Engineer: A tryptophan on a helix marks this site on a Roadblock/LC7 domain-containing protein from Hymenobacter. The binder is a nanobody, with both chains numbered sequentially.

Target: MSAATSQPEKVIQLIKAELPGLRVVAAIDVASGKCLASYCRPRAPAAEWVAEHHATTVRQQQLALQAWPGRPEQLTDMLIPMRRHLHLLRVARKGEWFVYLAVKADELSLALAREVLRMAMKRAGC

Starting binder: QVQLVESGGGLVQAGGSLRLSCAASGYTSSILTMGWFRQAPGKEREGVAAMTFISGRTLYADSVKGRFTISRDKGKNTVYLQMDSLKPEDTATYYCAAYGRDSDGDLEFQWGQGTQVTVSS

Folding the sequences together gives this model.
């Protein structure tokens, strides 16, 4: 039984409510790189422009972790602080899709952004 | 920084064709996606077509699918927009855009100055 459309949209709405300064947030299918749901501010890039690149990043990290000897670990978060922006993503429990978001670095701490993302996905059941 | 130079705009009758080009120079190894936005008078800027540089995947707005084709010179940072079966509704300023890392290492859009496309009935 699938709730993929319901879960991705729910996560996006929860994050929007908690991060009013959000520039872009997207739920992205790992395999295809297609957006399942998204939000971006006017004049920000549409999430589709960047979704494939972030999915490629996730796929490469999943491959690297699967190649680790013994019992492979599962990717949960990637945190990419940059000079002007914080980029972060969190992978859903089964590893088939993830949520990516970007905010301005001077408007929000990394710790708060990560916690909002974590809680939104937990509340949506993913 | 990346500099984007568009060309190919103009006046054309409905049903006609135009080909836009956009050449990128500067720090071009950082480009992830290139493509085109447009803005008609009184409307918001909207995405038209894009091509990702990792895989070559193309994206099109529904309003232009089947009529517009984005392409890229192999090994170069020039993209083209072939616009066929043009309609008056396609009249707009067309902006080339590139998404990638700027000279400071941040991910940003870079925009061209725009080229006017006018489609008369």
């Amino acid at each position: 039984m699938s709730a993929a459309t319901s879960q991705p949209e729910k996560v996006i709405q929860l994050i929007k409510a908690e991060l009013p300064g959000l520039r872009v947030v997207a739920a992205i299918d790992v395999a295809s790189g297609k957006c399942l749901a998204s939000y971006c501010r006017p004049r920000a890039p549409a999430a589709e422009w960047v979704a494939e690149h972030h999915a490629t990043t996730v796929r490469q990290q999943q491959l690297a972790l699967q190649a680790w000897p013994g019992r492979p670990e599962q990717l949960t978060d990637m945190l990419i602080p940059m000079r002007r922006h914080l980029h972060l993503l969190r992978v859903a429990r089964k590893g088939e899709w993830f949520v990516y978001l970007a905010v301005k670095a001077d408007e929000l701490s990394l710790a708060l952004a990560r916690e909002v993302l974590r809680m939104a996905m937990k509340r949506a059941g993913c | 920084q990346v500099q984007l130079v568009e060309s190919g705009g103009g006046l054309v009758q409905a049903g006609g064709s135009l080909r836009l080009s956009c050449a990128a120079s500067g720090y071009t190894s950082s480009i992830l996606t290139m493509g085109w936005f447009r803005q008609a008078p009184g409307k918001e800027r909207e995405g038209v077509a894009a091509m990702t540089f990792i895989s070559g995947r193309t994206l099109y707005a529904d309003s232009v699918k089947g009529r517009f084709t984005i392409s890229r010179d192999k090994g170069k940072n020039t993209v083209y927009l072939q616009m066929d079966s043009l309609k008056p509704e396609d009249t707009a300023t067309y902006y080339c855009a590139a998404y990638g890392r700027d000279s400071d290492g941040d991910l940003e859009f870079q925009w061209g100055q725009g080229t006017q496309v006018t489609v008369s009935s």

What meets what?

Analyst: The binder surrounds that tryptophan, W49, while acidic residues in its CDR3 loop face target R83 and R84. Every structure and every effect on binding here is a computed prediction, not a measurement.

Engineer: Binder D106 salt-bridges target R84 and hydrogen-bonds to its backbone. How would binding shift with D to L at position 106?

Analyst: It would likely weaken. The variant has no reliable predicted placement, plausibly because leucine can form neither polar link.

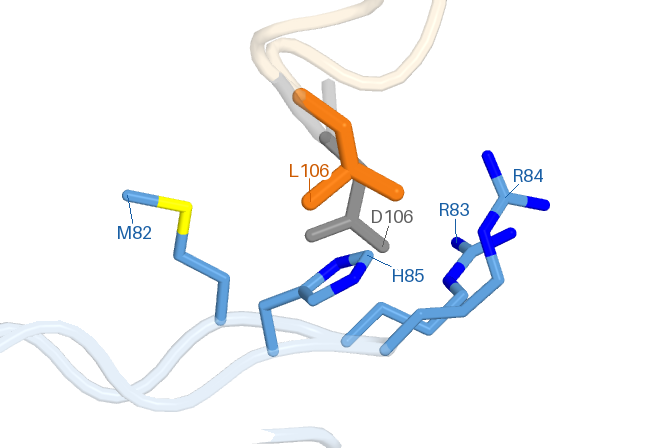
D to L at position 106 near target R84 and H85, with the old side chain gray, the new orange and target residues blue. Throughout, dashed lines are the polar contacts of just the one model drawn; the text counts only contacts that most of the models share.

Engineer: Binder A50, in CDR2, rests against target W49. Would A to S at position 50 make the binder better?

Analyst: Probably not; it looks worse. The docking becomes uncertain, and a hydroxyl may be poorly satisfied beside the indole ring.

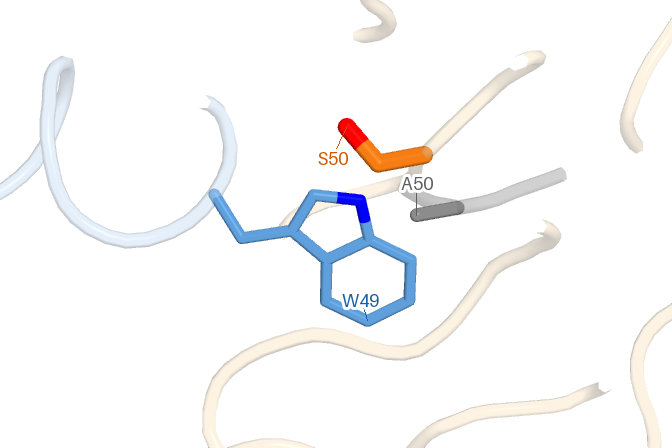
A to S at position 50, beside target W49.

Engineer: Binder D102 pairs with target R84, and D104 with both R83 and R84. How does D to E at position 102 plus D to P at position 104 rank?

Analyst: Below its parent, the best design so far, in predicted binding. No dependable complex emerges. Proline removes a charge and may distort the loop, but either mutation could be responsible.

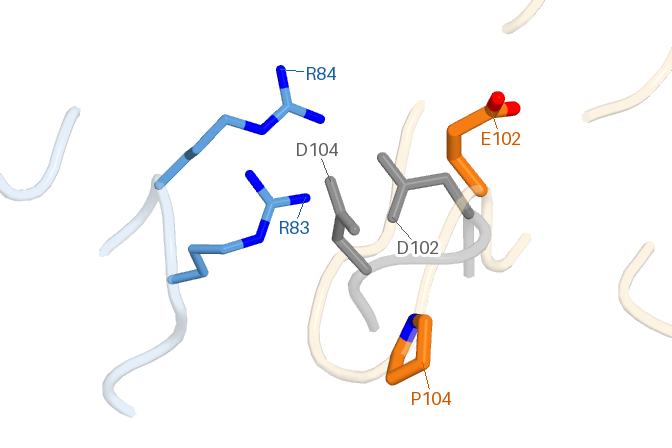
D to E at position 102 and D to P at position 104, with target R83 and R84.

Engineer: In CDR1, T33 hydrogen-bonds to target H53 and the W49 backbone. What would T to L at position 33 do to binding?

Analyst: Probably weaken it. The fit is unresolved; leucine lacks the hydroxyl and may crowd the helix.

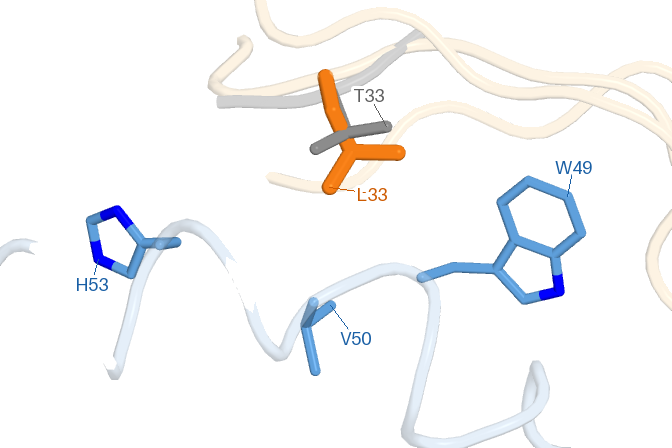
T to L at position 33, with target W49, V50 and H53.

Engineer: Binder E108 forms a salt bridge with target R84. Would E to D at position 108 help?

Analyst: Probably, yes, and this becomes the parent. D108 bridges target R23 as well as R84, and touches H85. Elsewhere, binder L59 gains contact with W49, while T33 loses its bond to H53 and R57 its contact with target E52. The shorter acid seems better placed to serve both arginines.

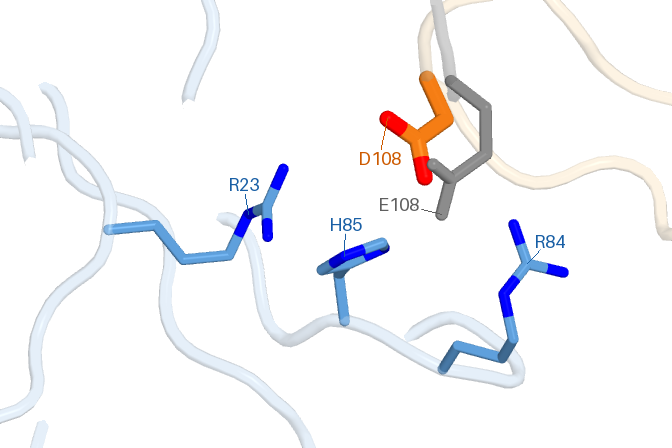
E to D at position 108, with target R23, R84 and H85.

Engineer: Binder G35 only grazes target W49, while D108 holds those arginines. Where does G to L at position 35 with D to R at position 108 rank?

Analyst: Far below the parent in the predictions, with no settled binding mode. Crowding near W49 and charge repulsion are both plausible, and this variant cannot separate them.

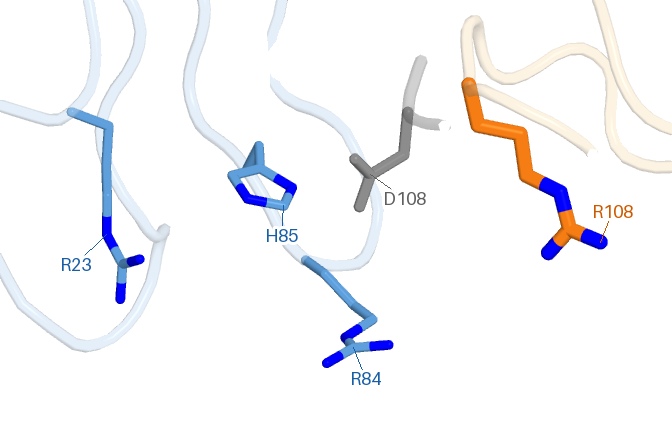
D to R at position 108, with target R23, R84 and H85.

Engineer: Binder A50 still lies against target W49. How would binding respond to A to L at position 50?

Analyst: It would likely weaken greatly, and no clear docking remains. With serine also losing, the position appears to need something both small and nonpolar.

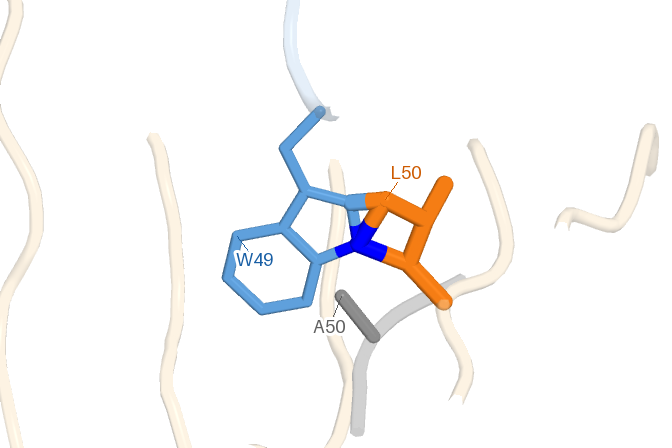
A to L at position 50, beside target W49.

Engineer: Binder D104 bridges target R83 and R84. Would D to R at position 104 be an improvement?

Analyst: Probably not; it looks far worse. The binder cannot be placed reliably, presumably because attraction to those arginines turns into repulsion.

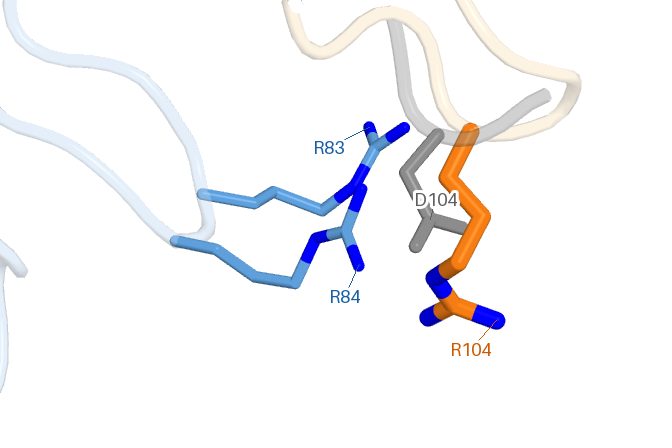
D to R at position 104, with target R83 and R84.

Engineer: In CDR3, F109 sits against target P45 and W49. How does F to S at position 109 compare with the parent?

Analyst: Its predicted binding falls far below, with the complex left uncertain. Small, polar serine probably cannot replace the ring's hydrophobic contact.

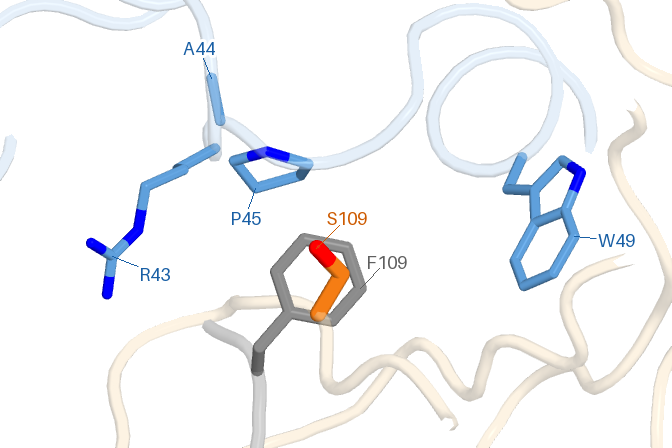
F to S at position 109, with target R43, A44, P45 and W49.

Engineer: In CDR1, L32 leans on target H53. How would binding change with L to K at position 32?

Analyst: It would probably strengthen, so the mutation is kept. K32 still touches H53, binder I54 gains contact with target T56, and D104 loses its salt bridge to R83. These contacts don't clearly explain the gain.

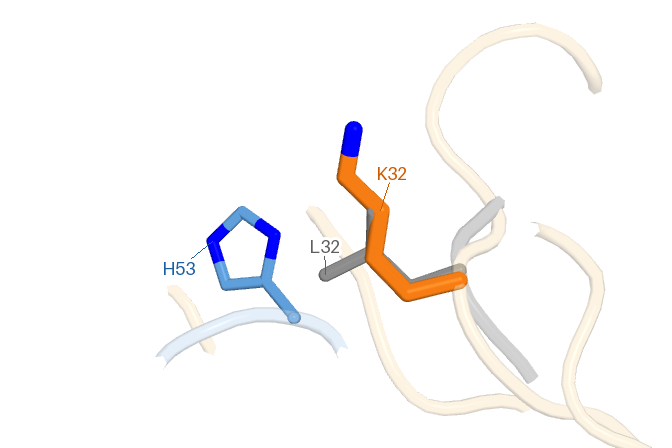
L to K at position 32, beside target H53.

Engineer: Binder T52 touches and hydrogen-bonds to target E52, while R101 in CDR3 has no consistent partner. Would T to N at position 52 with R to V at position 101 make a better binder?

Analyst: Probably, yes, and both carry forward. N52 touches E52 without the hydrogen bond, and V101 just brushes target M82. Binder R57 gains a salt bridge to E52 and a bond to the target's A31 backbone, although T33 lets go of W49 and I54 of E52. The new R57 links may help, as may less positive charge near an arginine-rich surface, but neither mutation can be credited alone.

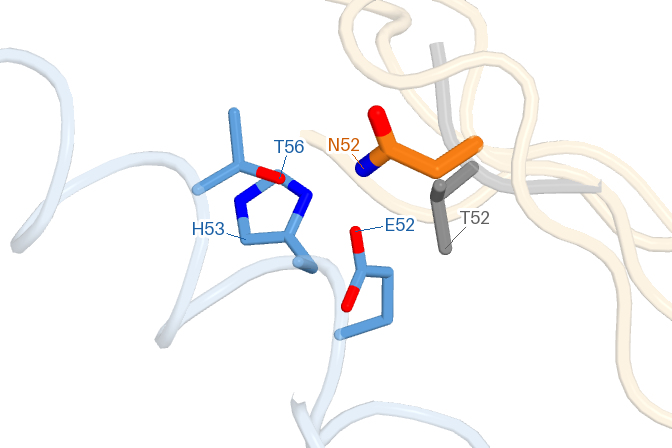
T to N at position 52, with the old binder laid onto the new pose near target E52, H53 and T56.

Engineer: With binder N52 now against target E52, where does N to S at position 52 rank?

Analyst: Far below the parent, by prediction, and without a trustworthy structure. Threonine and asparagine both support an interface, so serine may be too small to fill the space.

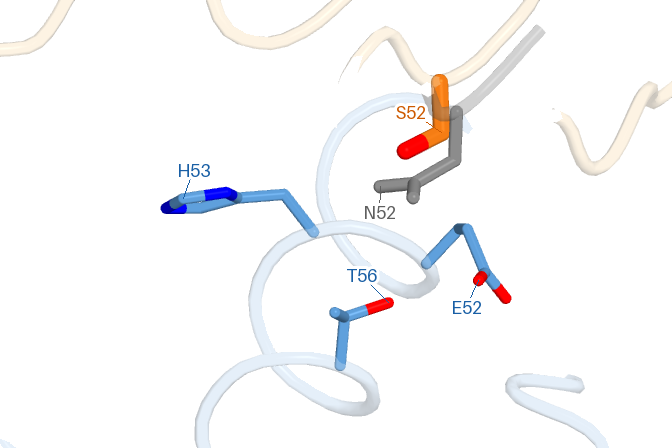
N to S at position 52, with target E52, H53 and T56.

Engineer: Binder D104 now salt-bridges target R84 and bonds through its backbone to R83. How would D to N at position 104 shift binding?

Analyst: It would likely weaken sharply. The backbone bond survives, but the salt bridge goes. Binder T33, A97 and F109 gain contact with W49, while CDR2 loses links to target A31, E52 and T56. Since asparagine nearly matches aspartate in shape, the charge seems to be what matters.

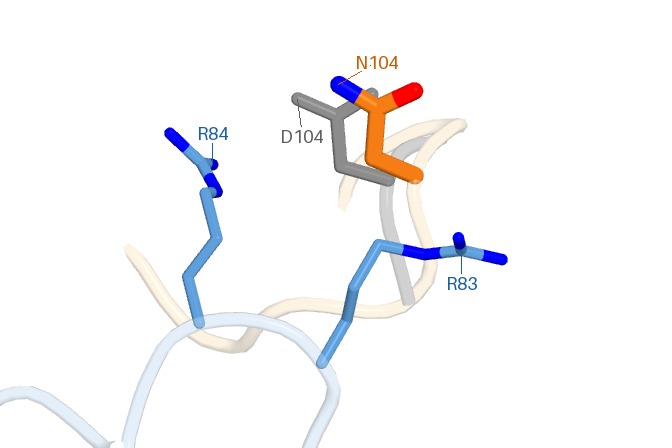
D to N at position 104, with target R83 and R84.

Engineer: In CDR3, Y99 lies across target V50, H53 and H54, hydrogen-bonding to H54. Would Y to P at position 99 improve things?

Analyst: Probably not; it looks much worse, with no convincing arrangement. Proline lacks the aromatic ring and hydroxyl, and may also bend the loop's base.

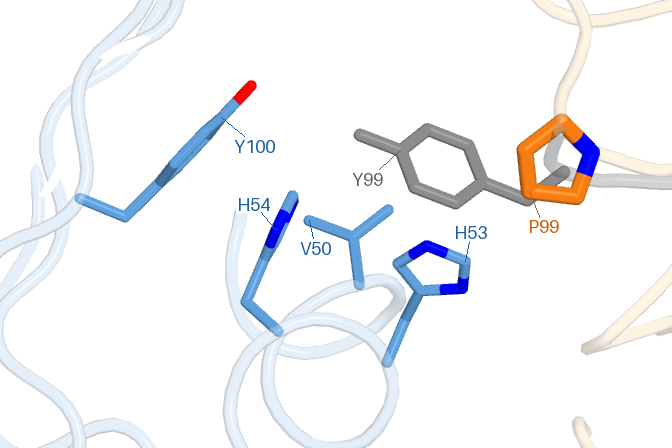
Y to P at position 99, with the variant laid onto the earlier pose near target V50, H53, H54 and Y100.

Engineer: Binder R57 bonds to the target's A31 and S32 backbones and pairs with E52, though it sits near positive R59. Binder D108 bridges R23 and R84. How does R to V at position 57 with D to N at position 108 rank?

Analyst: Far below the parent in expected binding, with its placement in doubt. Both mutations remove salt bridges, so either could account for the drop.

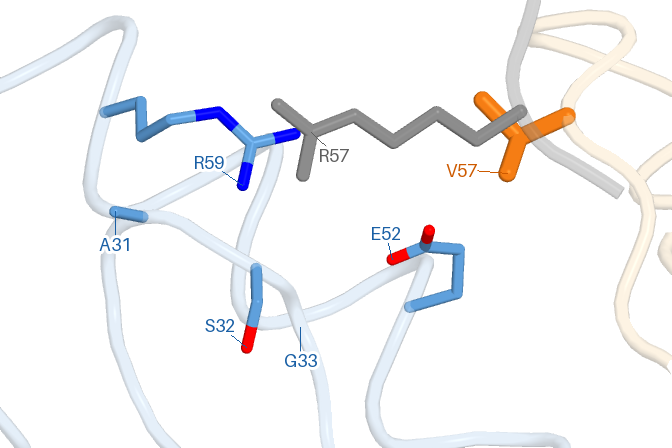
R to V at position 57, with target A31, S32, E52 and R59.

Engineer: Which design is best overall?

Analyst: The one carrying L to K at position 32, T to N at position 52, R to V at position 101 and E to D at position 108. It is predicted to bind far better than the start, with a confidently modelled interface.

Final binder: QVQLVESGGGLVQAGGSLRLSCAASGYTSSIKTMGWFRQAPGKEREGVAAMNFISGRTLYADSVKGRFTISRDKGKNTVYLQMDSLKPEDTATYYCAAYGVDSDGDLDFQWGQGTQVTVSS

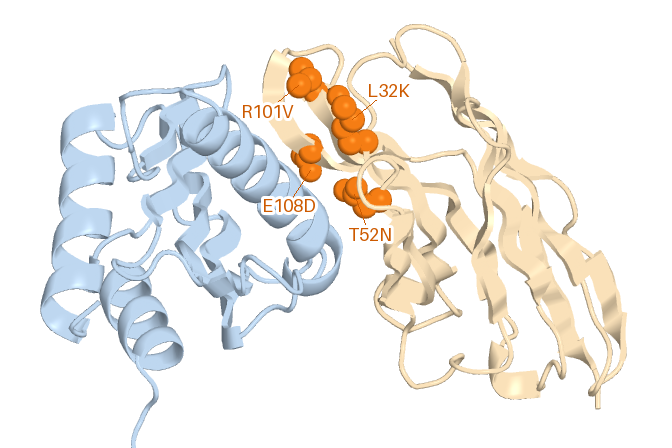
The final complex, with the target pale blue, the binder pale orange and side chains differing from the start as orange spheres.

Engineer: So what does this target want from a binder?

Analyst: The predictions favor an acidic CDR3 facing target R23, R83 and R84, especially aspartates at binder positions 104, 106 and 108. Around target P45, W49 and V50, they favor a small alanine at binder position 50 and aromatic rings at 99 and 109. Along target E52 and H53, they prefer lysine at binder position 32, threonine at 33, asparagine over serine at 52 and, less certainly, arginine at 57. They argue against neutralizing or reversing the acids, removing those rings, or putting bulk or polarity at position 50, beside the tryptophan.